The target is a bacterial phage-related protein, possibly a single domain of it. Its binding site spans a helix, strands and loops, and is rich in lysine and arginine.

Target sequence: MSYELEYFHPRIQKEIADWPKTIRMDYARLVELLLEFGADLKMPHSKAMGDGLFELRAKGKEGIGRAFFCFMKGKRIVILHTFIKKTQTTPQRELDKARQRMKEVINAKE

The starting design is an 80-residue minibinder that meets the site with two helices: MTEEEFDFVYSLDNYVDDLATEVLRYYNKIKDDPKVSEEDKKFVKSIHQDLEKIKEIFHQMIADYFEEKEKERKKKKENQ

Structure prediction before any mutation:
Amino acid sequence: MSYELEYFHPRIQKEIADWPKTIRMDYARLVELLLEFGADLKMPHSKAMGDGLFELRAKGKEGIGRAFFCFMKGKRIVILHTFIKKTQTTPQRELDKARQRMKEVINAKE
Amino acid sequence: MTEEEFDFVYSLDNYVDDLATEVLRYYNKIKDDPKVSEEDKKFVKSIHQDLEKIKEIFHQMIADYFEEKEKERKKKKENQ
Repeated sequence: MSYELEYFHPRIQKEIADWPKTIRMDYARLVELLLEFGADLKMPHSKAMGDGLFELRAKGKEGIGRAFFCFMKGKRIVILHTFIKKTQTTPQRELDKARQRMKEVINAKE
Repeated sequence: MTEEEFDFVYSLDNYVDDLATEVLRYYNKIKDDPKVSEEDKKFVKSIHQDLEKIKEIFHQMIADYFEEKEKERKKKKENQ
């Protein structure tokens, strides 16, 4: 039983490739767990954000890379939006962007 | 550190990061409010700063753990 990972846009995958090494290593570990367990993956590895939106927090010595994702039919996981959290900002704008992209992915199916 | 200690620190970092975010939101709400004393504004800002320092410690511990595990993996590979 394998989930497939997709990106809302190829740019997101390239952005993650430019993340600091230790954050990228944790992201890879979290994605492996996500692909193995899918919707059964729980805290602290995955956080439900409500309304079908979920989050991974990849941790390294440089900080936290956050990846918002949703589940789609056919065991597909779509990475919607990613960013490195900065100490002087709150993530509301990033969360809003992820929710908008989730709506776009869902509506494209219709 | 042990795997159990790692799991604890990894999980605790999630809560500290969420708390730091909420404290920052509150600080941003009050920082220009003339009804709030400068002492209270400074206190809230200092709490946010302390939470960020705690996160730095946790992130270093997490990174060190991953490096330790990578060294152990390479050592086993060399011995095979």

All structures and binding outcomes here are predictions from a modelled interface, not measurements. Mutations are made in the binder, and each variant is compared with its parent sequence, the best design so far.

Does Asp7Leu leave the binder binding better or worse than the parent sequence? Better, by prediction. In the first helix, Asp7 has no steady contact with the target, whereas leucine grazes target Pro44 and His45. A nonpolar side chain may suit that edge, though such light contact explains little, especially as the binder loses a hydrogen bond and a salt bridge elsewhere. Leu7 is carried forward.

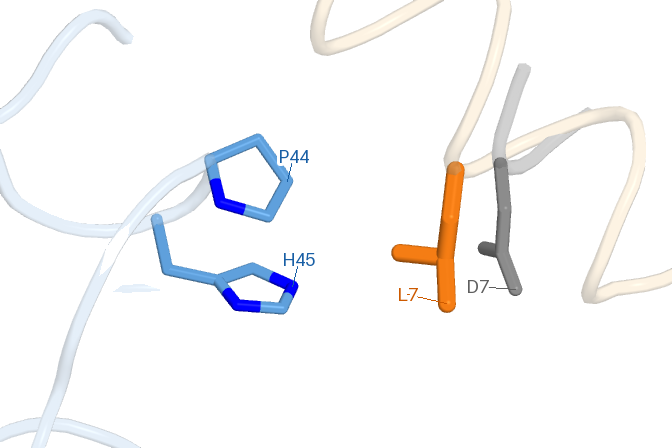
Asp7Leu beside target Pro44 and His45, with the old side chain gray, the new one orange and target residues blue. Each close-up shows one of several predicted models, with close polar atoms joined by dashes; only those that persist from model to model count as bonds in the text.

Does the Thr21Asp variant show enhanced affinity over the parent sequence? Yes, predicted affinity is enhanced. Thr21, in the first helix, hydrogen-bonds to target Lys85 and rests against target Thr90 and Pro91. Aspartate trades these contacts for a salt bridge to Lys85, suggesting that charge pairing is worth more here than the packing. Asp21 joins the parent sequence.

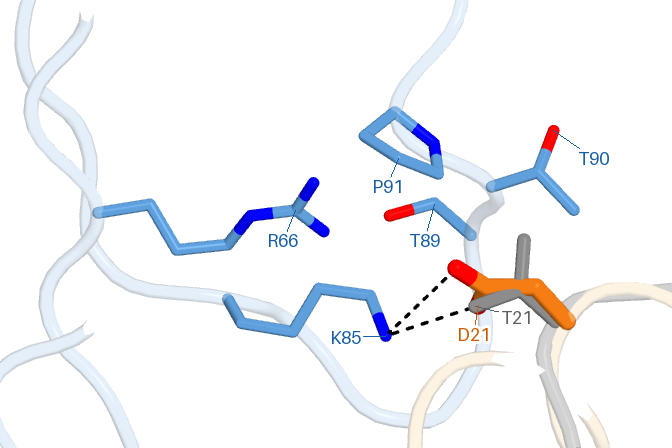
Thr21Asp with target Arg66, Lys85, Thr90 and Pro91.

What is the verdict on Asp18Gln with Lys55Trp? Strongly detrimental to predicted binding. In the parent sequence, first-helix Asp18 forms salt bridges with target Lys47 and Arg57, while second-helix Lys55 sits near the like charge of target Lys85. The variant cannot be placed reliably on the target. Losing the acid or adding a bulky ring could each be responsible.

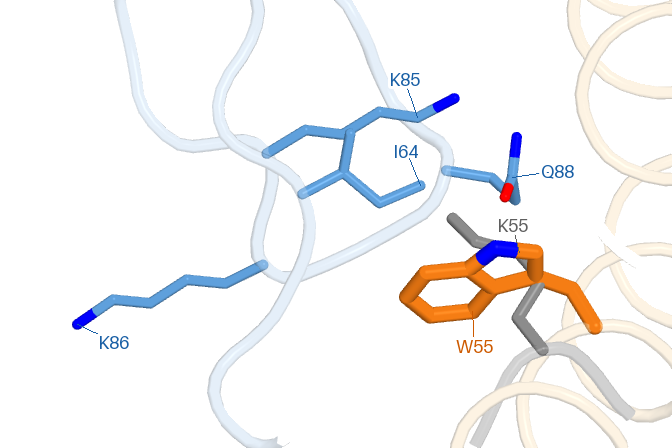
Lys55Trp with target Ile64, Lys85, Lys86 and Gln88.

How do Asp13Ser and Arg25Ala together alter recognition of the target? Predicted recognition worsens greatly. On the first helix, Asp13 lies against target Lys59 in a salt bridge, and Arg25 leans on target Thr90. Shorter, uncharged side chains would probably give up these contacts, but no dependable model of the complex emerges to show it.

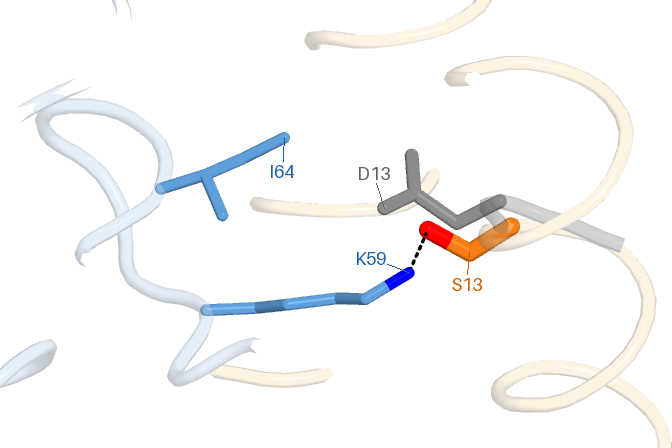
Asp13Ser near target Lys59 and Ile64.

Does the Asp13Gln variant bind more tightly or more loosely than the parent sequence? More loosely, as modelled. Glutamine still lies against target Lys59, but a hydrogen bond replaces the salt bridge. This suggests that the negative charge at binder position 13 matters beyond simple contact.

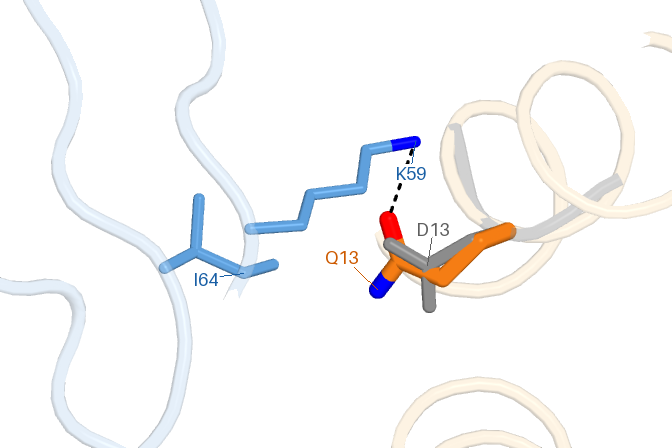
Asp13Gln near target Lys59 and Ile64.

Would one expect Tyr10Phe with Lys55Ser to bind less well than the parent sequence? Yes, weaker binding is expected. First-helix Tyr10 nestles among target Asp26, Pro44 and Lys59, hydrogen-bonding to Asp26 and the backbone of target Arg57. Phenylalanine packs against target Leu30, Pro44 and Lys59 but lacks the hydroxyl for those bonds. Binder Ser55 removes the like charge near target Lys85 and makes no lasting contact. The missing hydroxyl is a plausible cause, though neither mutation is tested alone.

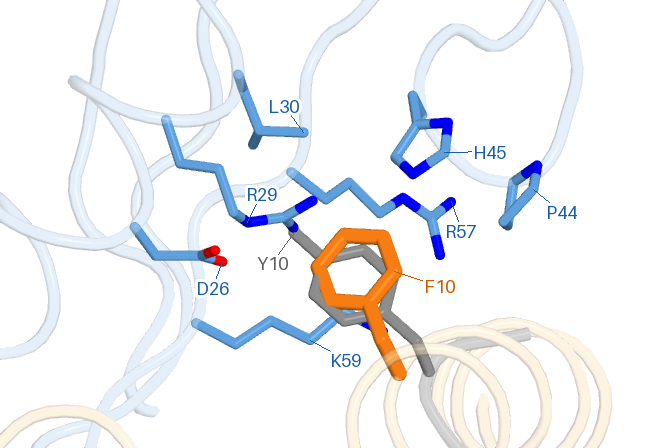
Tyr10Phe among target Asp26, Leu30, Pro44, Arg57 and Lys59.

Is binding better or worse with Asp17Pro? Far worse, by prediction. Asp17, in the first helix, forms salt bridges with target Arg57 and Lys85 and touches target Ile64. The variant has no trustworthy bound structure. Proline removes the charge and lacks the backbone NH that a helix uses for hydrogen bonding, so both effects may contribute.

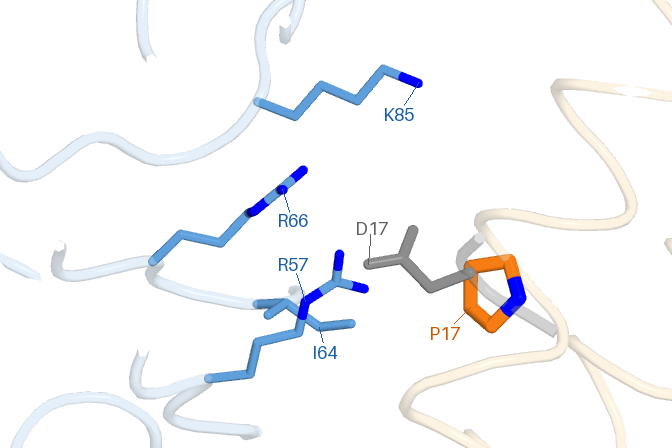
Asp17Pro with target Arg57, Ile64, Arg66 and Lys85.

Do Ser11Met and Leu24Gln together enhance affinity? No, predicted affinity is diminished. Both sit in the first helix, where position 11 only brushes target Pro44 with either side chain. Leu24 lies along the target loop of Gln88, Thr89 and Thr90, whereas glutamine finds no stable partner. Lost loop packing is the likelier explanation, although the pairing leaves this unproven.

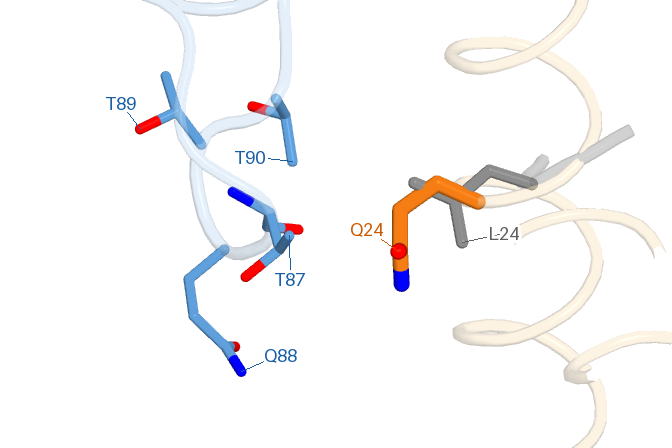
Leu24Gln beside target Thr87, Gln88, Thr89 and Thr90.

What is the verdict on Tyr10Ile? Strongly detrimental in the prediction. The bound arrangement becomes too uncertain to assign new contacts. Short, branched isoleucine presumably cannot reproduce the ring's packing or the hydroxyl's bonds to target Asp26 and Arg57.

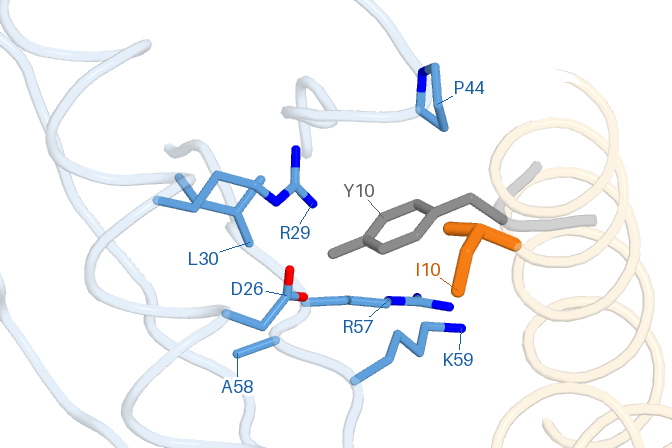
Tyr10Ile among target Asp26, Pro44, Arg57 and Lys59.

How does Tyr10Glu alter recognition? Modelled recognition worsens. Glutamate gains salt bridges to target Arg29 and Lys59, but gives up tyrosine's packing and brings a negative charge close to target Asp26. The new charge pairs apparently do not cover those costs.

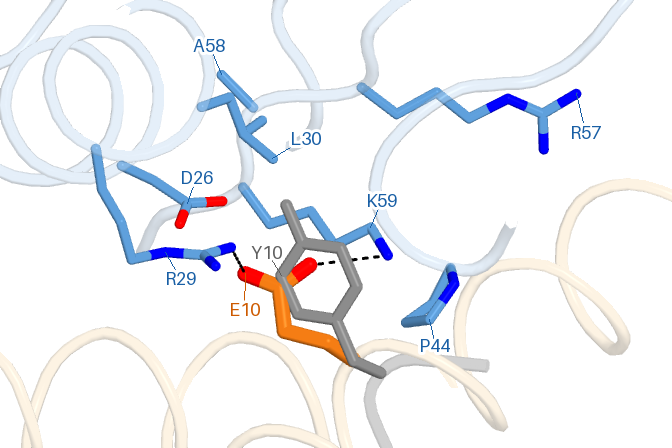
Tyr10Glu among target Asp26, Arg29, Pro44 and Lys59.

Does the His59Trp variant hold the target more tightly or more loosely? More loosely, by prediction. In the second helix, His59 sits against target Gly63 and Ile64. Tryptophan instead meets target Lys59, Gly60 and Lys61, and the binder loses contacts with target Thr87 and Thr90 elsewhere. The larger ring may fit this loop less well and shift the binder.

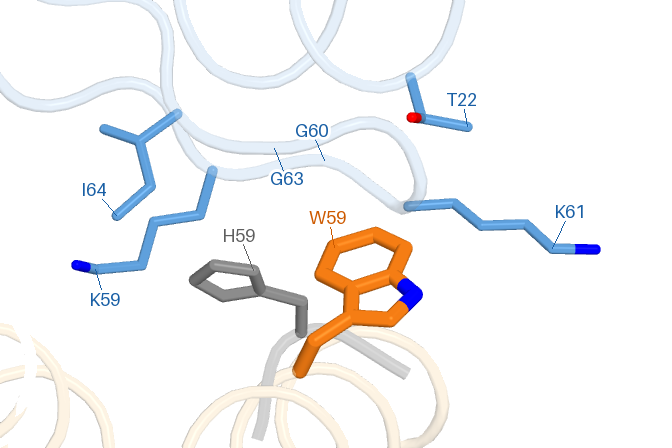
His59Trp with target Lys59, Gly60, Lys61, Gly63 and Ile64.

Would one anticipate weaker binding from Ser11Gly? No, comparable binding is expected. Serine and glycine both only skim target Pro44, so this side chain seems to contribute little. The parent sequence keeps Ser11.

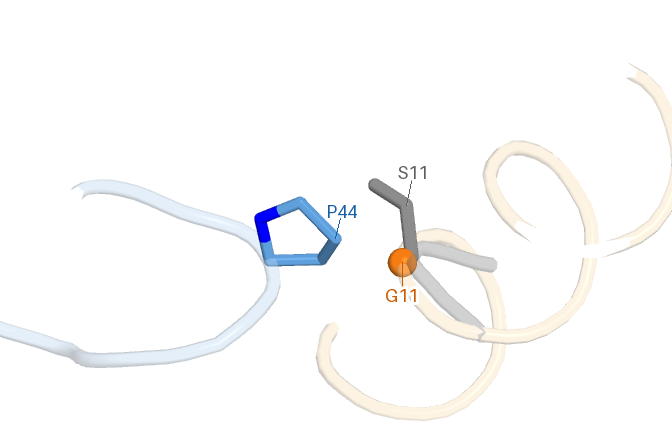
Ser11Gly beside target Pro44.

Does Asn14Asp leave the binder holding the target better or worse than the parent sequence? Neither, as predicted binding looks about equal. First-helix Asn14 hydrogen-bonds to target Lys59 and the backbone of target Pro44, while its own backbone bonds to target Arg57. Aspartate keeps the Arg57 bond, loses the Pro44 bond and forms a salt bridge with Lys59. The exchange appears to balance, and Asn14 stays.

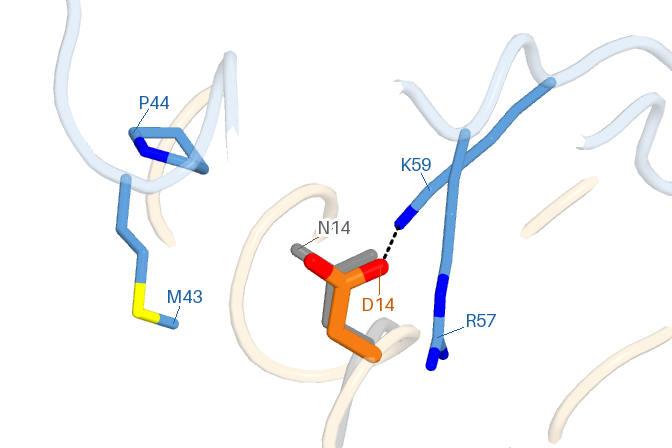
Asn14Asp with target Met43, Pro44, Arg57 and Lys59.

Does Arg25Ala with His59Asn enhance affinity over the parent sequence? No, computed affinity is diminished. Alanine hardly reaches target Thr90, where arginine packs, and asparagine keeps contact with target Gly63 but not Ile64. Both mutations thin the packing, so either could account for the decline.

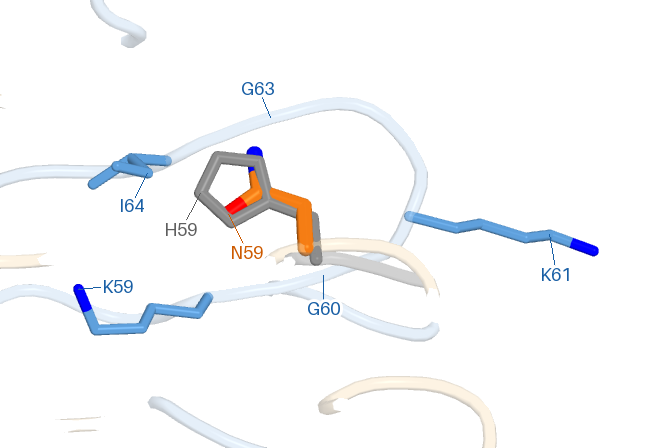
His59Asn with target Lys59, Gly63 and Ile64.

What is the verdict on Tyr10Asp with Glu52Leu? Strongly detrimental to modelled binding. Aspartate forms a salt bridge with target Lys59 but loses tyrosine's contacts with target Asp26, Pro44 and Arg57. On the second helix, Glu52 rests on target Thr87, while leucine only grazes Thr87 and Gln88. The result fits the other Tyr10 replacements, though Leu52 may share the blame.

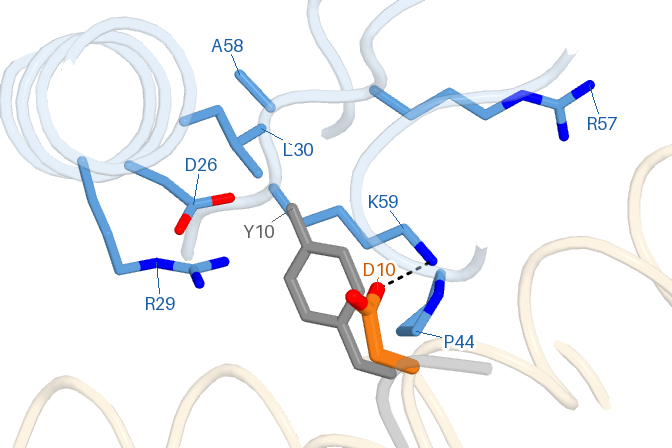
Tyr10Asp among target Asp26, Pro44, Arg57 and Lys59.

How does Asp17Glu alter recognition? Predicted recognition is essentially unchanged. The longer acid keeps the salt bridge to target Lys85 and the contact with target Ile64, while switching from target Arg57 to Arg66. This basic cluster seems to accept either acid. Asp17 is retained.

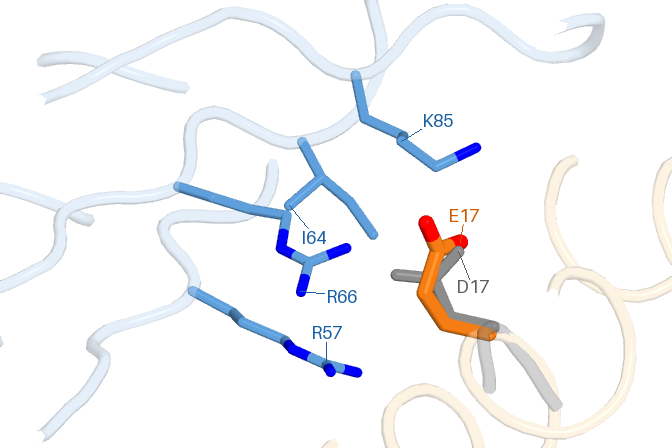
Asp17Glu with target Arg57, Ile64, Arg66 and Lys85.

Does the Asn14His variant bind more tightly or more loosely? More loosely, as computed. Histidine lies against target Met43 and Arg57 but gives up the hydrogen bonds to target Pro44 and Lys59. Since aspartate loses the Pro44 bond without a net penalty, a polar link to Lys59 may be the more important feature.

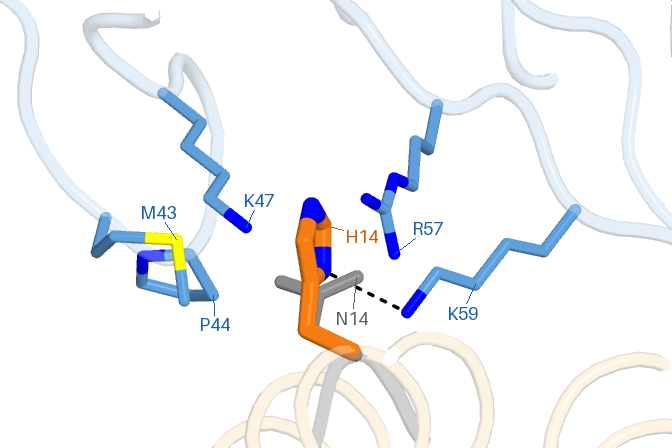
Asn14His with target Met43, Pro44, Arg57 and Lys59.

Would one expect Gln60Ser with Phe66Asn to bind less well than the parent sequence? No, better binding is expected. Both lie in the second helix, where position 60 scarcely meets target Lys61 before or after. Phe66 rests against target Asp26 and Arg29, whereas asparagine hydrogen-bonds to Asp26 and packs against target Met25. Binder Asp64 also gains a salt bridge to target Lys61, and binder Ala63 reaches target Thr22. A small polar residue may suit this charged surface, but neither mutation is isolated. Both are carried forward.

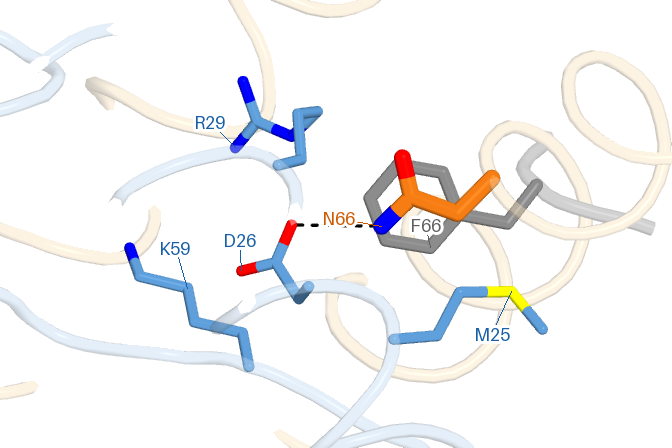
Phe66Asn with target Met25, Asp26, Arg29 and Lys59.

Do Asp18Tyr and Glu52Tyr leave binding better or worse? Worse, by prediction. Tyr18 has no steady partner in place of aspartate's salt bridges to target Lys47 and Arg57, while Tyr52 touches target Thr87 as glutamate does. The lost salt bridges are the likelier cause, although Asp18 is never changed alone.

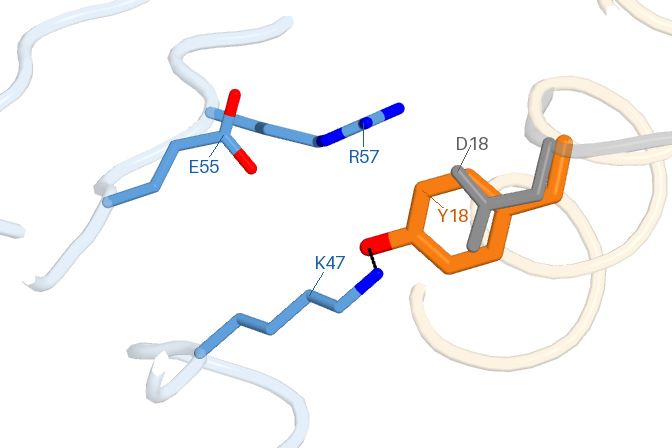
Asp18Tyr with target Lys47, Glu55 and Arg57.

The best design overall carries Asp7Leu, Thr21Asp, Gln60Ser and Phe66Asn. It is predicted to bind far better than the start, with a confidently modelled interface.

Its sequence: MTEEEFLFVYSLDNYVDDLADEVLRYYNKIKDDPKVSEEDKKFVKSIHQDLEKIKEIFHSMIADYNEEKEKERKKKKENQ

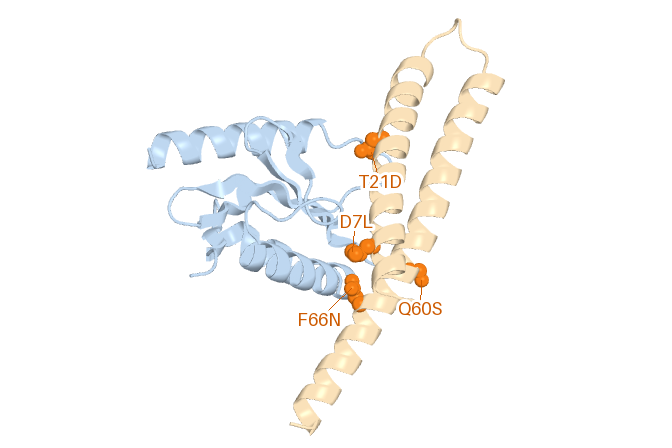
The final complex, with the target pale blue, the binder pale orange and side chains that differ from the start as orange spheres.

Against this target, the predictions favor a first helix that presents acids to the basic site. Binder Asp13 pairs with target Lys59, binder Asp18 with target Lys47 and Arg57, and binder Asp21 with target Lys85, while position 17 takes either aspartate or glutamate. They also favor tyrosine at binder position 10, combining packing with hydrogen bonds, and asparagine or aspartate at 14. Around this core, they prefer binder Leu7 and His59 and, on the evidence of paired mutations, Leu24, Arg25 and Asn66 with Ser60. Position 11 tolerates glycine. The predictions argue against neutralising the interface acids, replacing Tyr10 even with an acid, putting proline at 17, or placing larger rings at 14 and 59.